Side-chain replacements in a minibinder for an R3H domain-containing protein

The target was an R3H domain-containing protein, with this sequence: MRYIEEEGRTVEEALEKALEKAGIDRSEARFEVLSEGLGDEPARVRLYQDAEELDLIEGLIKEFLGILTSRVDVEIEPRKKGYYVNIHTRGYDSALIGRGGKTLEALEYLINLMLRRKKPNLQVELDISHYRERRKEFLKNKALAVARRVKETGKEMRIDPLTPEERKLVRDTLRKDRSIRVYLVGRGGEATLVVAPAKRSRSS

The starting minibinder was: MDYEKTAKELAKLGKNPEGVDEMYEQLLKTLRLIKAELKRNGKEKEAAKAMLQFAELFRKKIKQ

Predicted starting complex, target first:
């Protein structure tokens, strides 16, 4: 377990419970407040059990990106297989993401290569300004807009460029719309996703 | 600097796990050199773009 979550009447009470359970001194603790405990809701905290992992992640990211800027803010959240890591910079976020997230993917690969050298079971999903969620929302909305346009005009439209995972997202988004169909044109990695009117017995 | 050749040479260092630490140190040195060269030529604003383009190129060379 990479973390312990605890509840209390106050943040301080929740944190003290977590520290006692983990056997960690407060001066060495890294923790996150999940809820401050307003009204009838309890306060909740998450105490990280391996601060060395968090220090390694943060230190490596700040060293690498420090060549570009000293203004690097690193947010770390535990996941089943490691950590989700979100970065904010002052003025470099767009450049660090790159076209279609290509630069972000390169950075993620390099960071994970170095992390695994130090801790073989450590991995991160790297993000910048929550780009991955925004990209997914953008593609869902684009898929819906394209589907509407195809239904209005009767003419097929393409959505590209997309990764295989993004193509699946678009197909899943449109799956229940019986007025349209989605198919691939081309071969392998160069395939293009096409949104077209559904085939009906009347049209031709 | 020949970015293609440099990226290939760096990627060779990282093919074995024992070389990854040296590869990383050399990558950082290369990025600093790119920034310094652009700054000397009055192109400091372009340094971030060039450094990140090199990182992308380097990642491609590691794959193959």

All structures and outcomes here were computed predictions, and nothing was measured.

The first candidate was Glu18Asp, and its predicted affinity held about steady. Binder position 18, in helix 2, made no lasting contact with the target as either glutamate or the shorter aspartate. The starting design remained the parent, the best design so far and the basis for the next candidate.

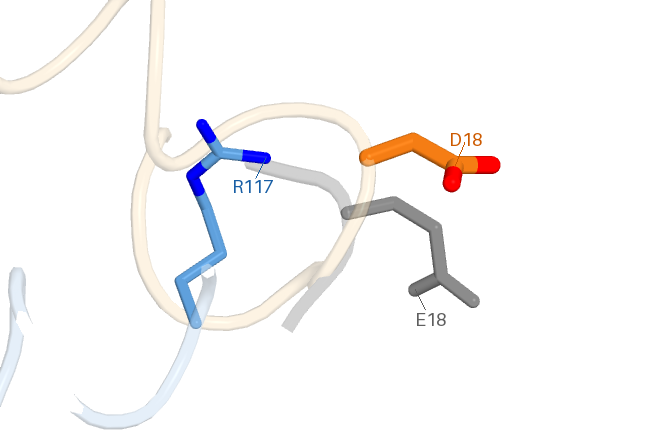
Glu18Asp, with the old side chain in gray, the new one in orange and target Arg117 in blue. The close-ups each come from a single predicted structure, whose polar contacts are dashed; a bond that most other predictions lack is treated as absent in the text.

Tyr24Trp made the binder stick more tightly in the prediction. The tyrosine, in helix 2, had rested against target Leu60, Glu63, Phe64 and Met114 and hydrogen-bonded to Glu63. Tryptophan kept that bond and most of those neighbors while also reaching target Leu110 and Ile111. Its larger ring probably filled this hydrophobic patch better while still offering a hydrogen-bond donor. Elsewhere, binder Asp21 gained a salt bridge to target Lys118, and binder Leu27 eased away from Phe64. This candidate became the parent.

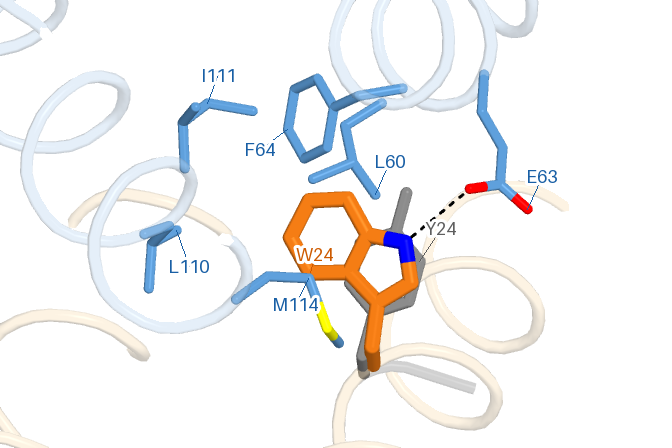
Tyr24Trp among target Leu60, Glu63, Phe64, Leu110, Ile111 and Met114.

Carrying Asp21Glu + Leu31Phe, both in helix 2, the binder was predicted to bind far worse than the parent. Asp21 had formed salt bridges with target Arg117 and Lys118; the longer glutamate kept only the Lys118 bridge and leaned on target Met114. Phe31 met target Phe64 and Ile67 as leucine had, but in helix 3, binder Leu52 lost target Leu68 and binder Glu56 lost target Thr103. Either replacement could have been responsible.

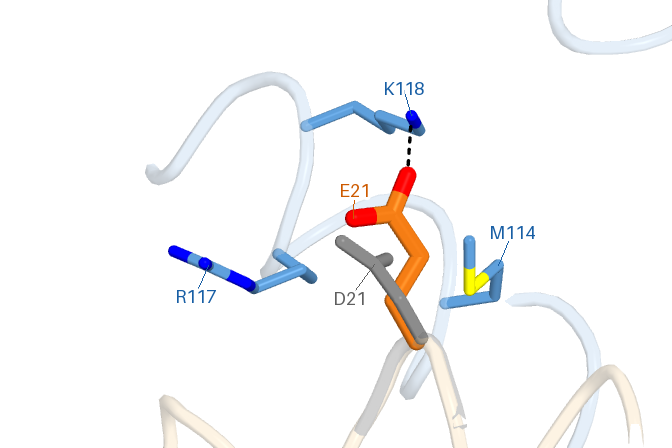
Asp21Glu beside target Met114, Arg117 and Lys118.

The Asp21Ile + Leu31Phe replacements sharply reduced predicted affinity. The binder could not be placed reliably on the target, so its new contacts were unknown. Isoleucine has no charge with which to replace the aspartate's salt bridges, though its effect could not be separated from that of Phe31.

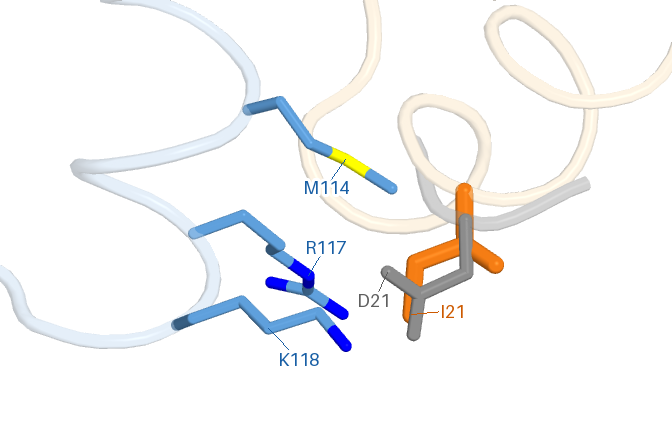
Asp21Ile with target Met114, Arg117 and Lys118.

For Lys63Tyr, near the end of helix 3, computed affinity declined steeply. Both side chains lay against target Tyr109, so the local contacts did not explain the drop. Farther along the helix, the binder again lost the contacts of Leu52 with target Leu68 and of Glu56 with target Thr103.

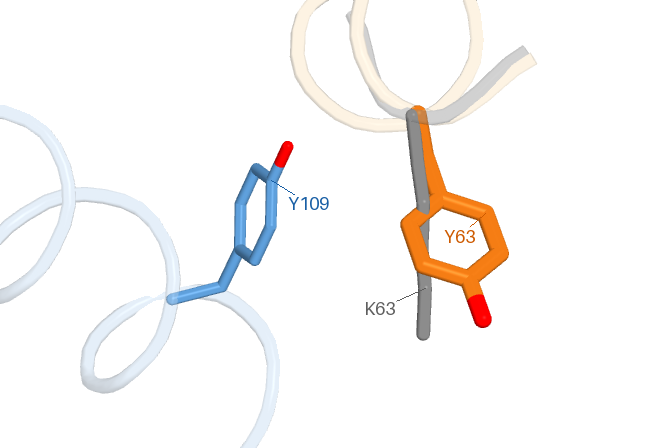
Lys63Tyr next to target Tyr109.

Pro17Gln + Lys63Phe made the modelled binder stick much less tightly. Position 17, in helix 2, kept its backbone hydrogen bond to target Arg117, and Phe63 still touched target Tyr109. However, binder Asp21 lost its bridge to target Lys118, and binder Glu56 parted from Thr103. Together with the previous candidate, this suggested that an aromatic ring suited position 63 poorly, although Gln17 may have contributed.

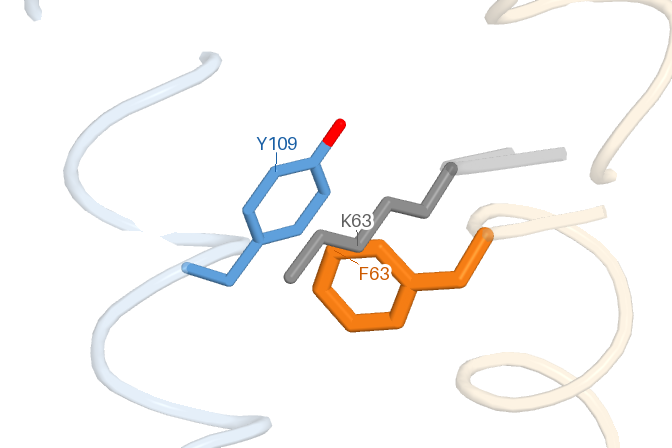
Lys63Phe next to target Tyr109.

With Leu31Phe + Ile62Trp, the binder was expected to bind worse than the parent. In helix 3, Trp62 kept isoleucine's contact with target Tyr109 and added Leu113, while Phe31 retained leucine's partners. Binder Ala48 gained target Leu68, but binder Leu52 lost Leu68 and Ala95, and binder Asp21 lost its bridge to Arg117. The bulkier pair may have made new contacts at the expense of established ones.

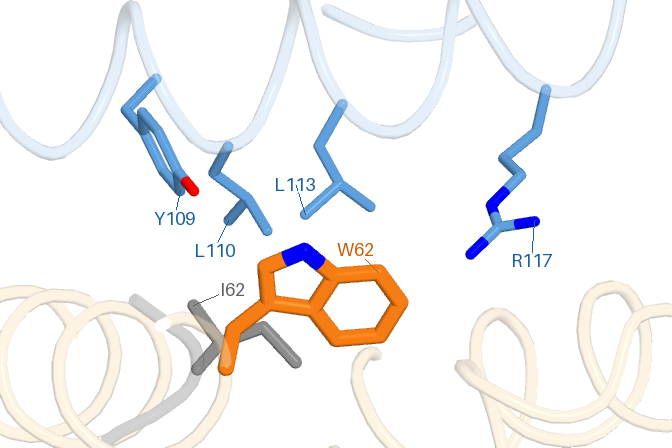
Ile62Trp with target Tyr109, Leu110, Leu113 and Arg117.

The Leu31Arg + Lys35Arg replacements in helix 2 greatly reduced predicted affinity. In the parent, Leu31 sat against target Phe64 and Ile67, and Lys35 hydrogen-bonded to the backbone of Ile67. No trustworthy arrangement emerged for the new complex. Forcing a charge into leucine's hydrophobic site was a plausible cause, but neither replacement was tested alone.

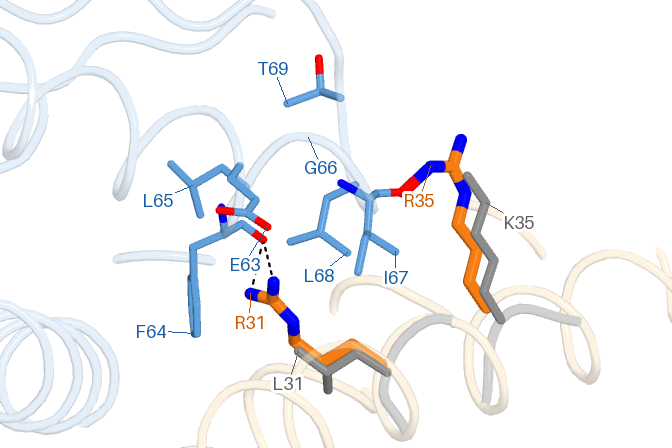
Leu31Arg + Lys35Arg along the target stretch from Glu63 to Thr69.

For Met23Phe + Leu27Ile, also in helix 2, modelled affinity fell a long way. Met23 had touched target Leu113, while Leu27 only grazed target Phe64 and Leu110. Both replacements stayed hydrophobic but changed shape, one to a rigid ring and the other to a chain branched near the backbone. The binder's placement was too uncertain to show whether either fitted badly.

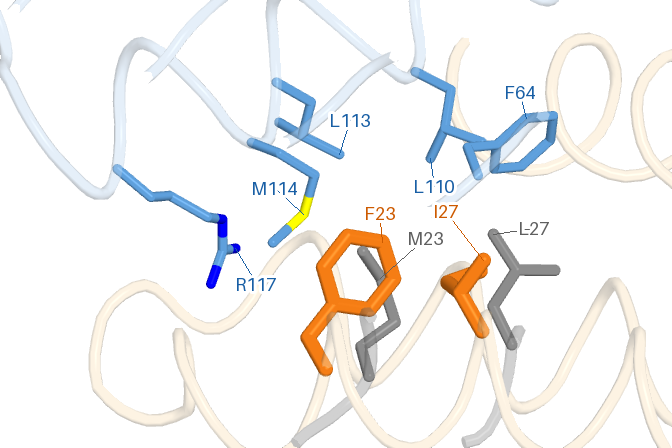
Met23Phe + Leu27Ile with target Phe64, Leu110, Leu113, Met114 and Arg117.

Met51His + Arg59Glu, in helix 3, loosened the binder's predicted grip. Met51 had nestled against target Ile67 and Leu68, and Arg59 had formed a salt bridge with target Glu105 while lying along Ala106, Tyr109 and Leu110. The binder now sat differently, and neither new residue held a stable contact. A more polar residue at a greasy site and a negative charge near Glu105 could each have played a part.

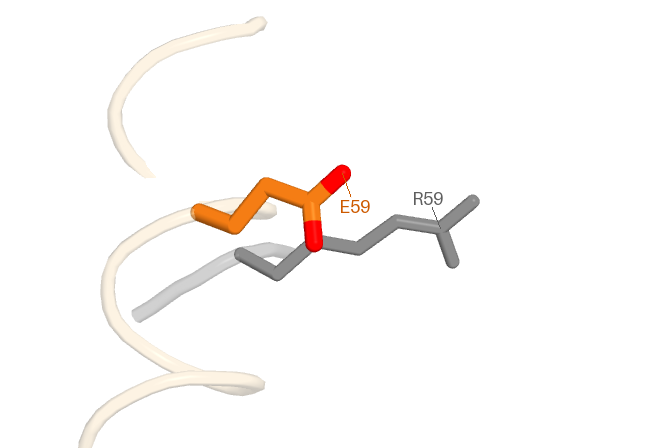
Arg59Glu, with the old binder laid onto the new pose and no target residue close enough to draw.

Carrying Arg32Val + Lys35Phe, the binder was computed to bind worse than the parent. Both original helix 2 residues had engaged target Ile67, Arg32 by resting against it and Lys35 by bonding to its backbone. The binder again shifted position, leaving both new residues without a consistent partner. Valine has less reach and a phenylalanine side chain cannot donate that hydrogen bond, so either might have mattered.

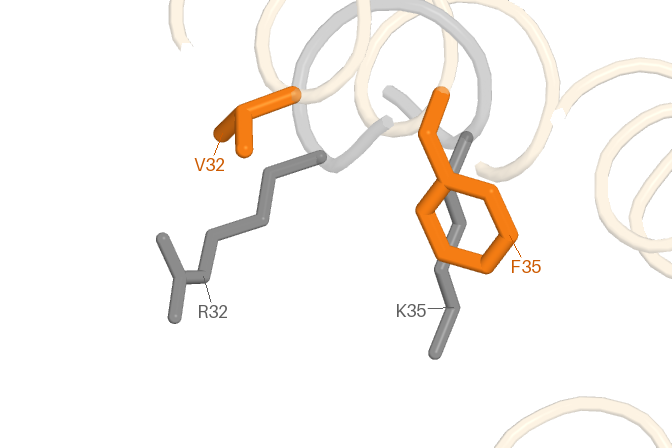
Arg32Val + Lys35Phe, with the old binder overlaid on the new pose and no target residue within drawing range.

The Trp24Phe replacement cut predicted affinity severely. Phenylalanine touched only target Leu113 and Met114, giving up Leu60, Phe64, Leu110, Ile111 and the hydrogen bond to Glu63. Binder Glu56 also lost target Thr103, and binder Arg59 lost Leu110. Since tyrosine and tryptophan both bonded to Glu63, a donor on the ring probably helped seat this residue in the hydrophobic patch.

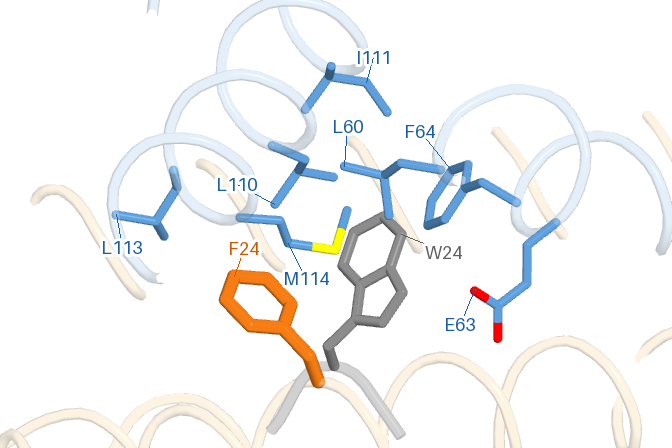
Trp24Phe among target Leu60, Glu63, Phe64, Leu110, Ile111, Leu113 and Met114.

For Lys49Gln + Arg59Val, both in helix 3, predicted affinity improved. Position 49 had no persistent target contact before or after. Val59 gave up the salt bridge to target Glu105 but kept Ala106, Tyr109 and Leu110, suggesting that a compact hydrophobic side chain was enough for that surface. Binder Trp24 also settled against target Glu63, and binder Leu27 against Leu110. The gain could not be assigned to either replacement, and both went into the new parent.

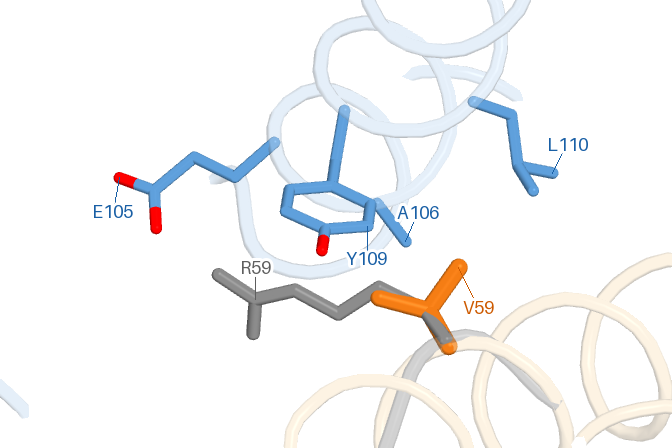
Arg59Val with target Glu105, Ala106, Tyr109 and Leu110.

Arg32Ser left the modelled binder sticking about as tightly as before. The small serine in helix 2 only brushed target Ile67, where arginine had made fuller contact, so that contact apparently contributed little. The parent kept Arg32.

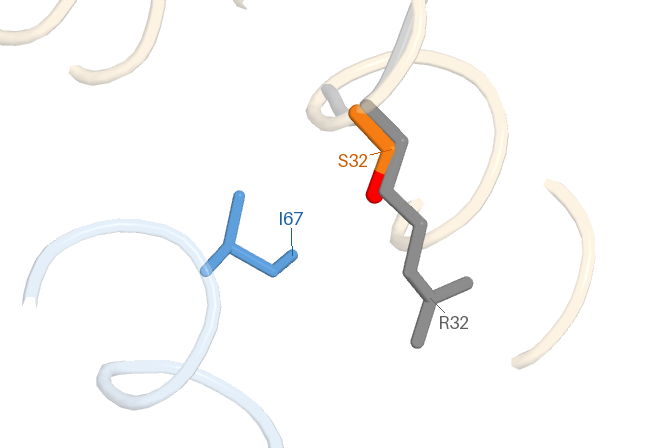
Arg32Ser beside target Ile67.

Carrying Val59Phe, the binder was predicted to bind much like the parent. The ring kept target Ala106 but exchanged Tyr109 and Leu110 for Phe64, Thr103 and Leu107. Among other shifts, binder Lys63 gained a salt bridge to target Glu105, while binder Met23 lost Leu113 and binder Leu52 lost Leu96. Gains and losses seemed to cancel, and Val59 stayed.

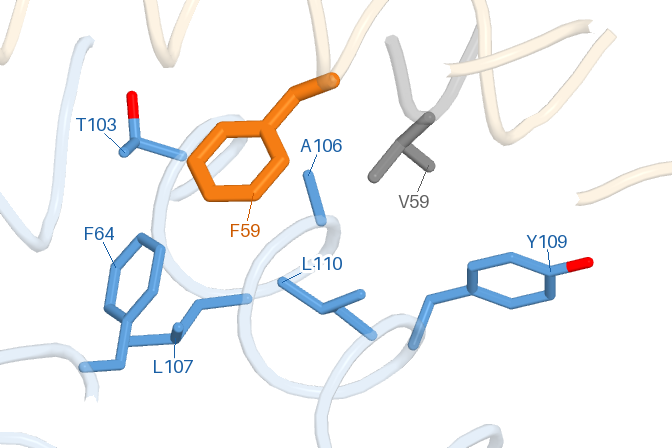
Val59Phe among target Phe64, Thr103, Ala106, Leu107, Tyr109 and Leu110.

The Leu28Ile + Leu52His replacements strongly reduced computed affinity. Ile28, in helix 2, preserved leucine's contacts with target Glu63, Phe64 and Ile67. In helix 3, His52 stayed against target Thr103 and hydrogen-bonded to it, but lost Leu68, Ala95 and Leu96. New contacts elsewhere, including binder Glu56 with target Lys102, did not compensate. Lost hydrophobic contact at position 52 was the likelier cause, though it was not isolated.

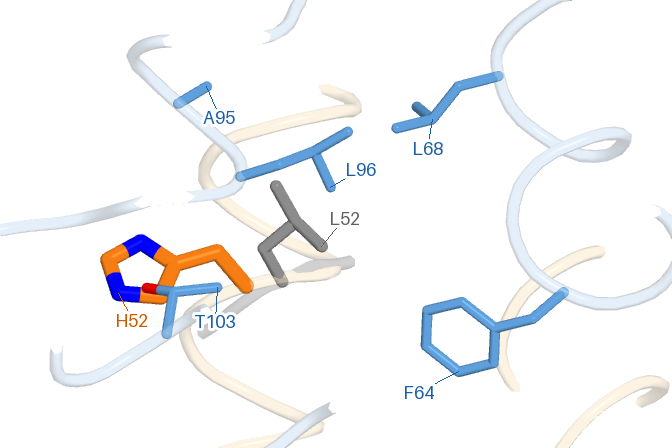
Leu52His with target Phe64, Leu68, Ala95, Leu96 and Thr103.

The best design overall carried Tyr24Trp + Lys49Gln + Arg59Val and was predicted to bind far better than the start, with a confidently modelled interface. Its sequence was: MDYEKTAKELAKLGKNPEGVDEMWEQLLKTLRLIKAELKRNGKEKEAAQAMLQFAELFVKKIKQ

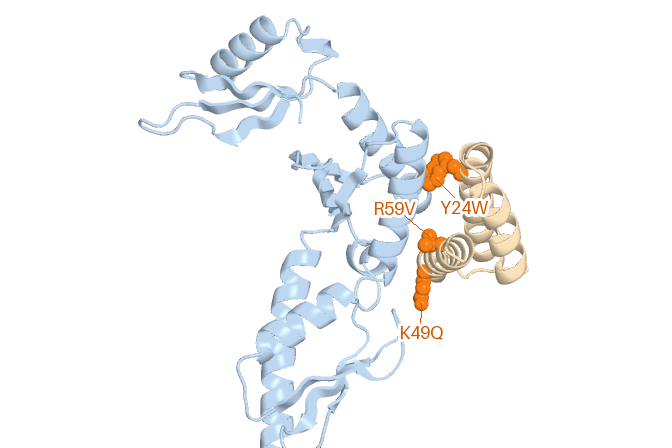
The final complex, with the target in pale blue, the binder in pale orange and the side chains changed from the start as orange spheres.

The predictions favored a binder whose helices 2 and 3 covered the target's hydrophobic surface around Phe64, Ile67, Leu68, Leu110 and Met114. The clearest preference was at binder position 24, for a large aromatic ring able to donate a hydrogen bond to target Glu63: tryptophan led tyrosine, and phenylalanine fared poorly. Binder Met23, Leu27, Leu28, Leu31, Met51 and Leu52 supplied much of the remaining hydrophobic contact, and position 59 accepted valine or phenylalanine. The best design also kept polar links from binder Asp21 to target Arg117, Lys35 to the Ile67 backbone, and Glu56 to Thr103. Positions 18 and 32 tolerated smaller polar residues.

The predictions argued against aromatic rings at binder position 63. With less certainty, because these replacements came in pairs, they also disfavored replacing Asp21 or Lys35, reshaping Met23 and Leu27, adding bulk or charge at 31, and placing histidine at 51 or 52 or glutamate at 59.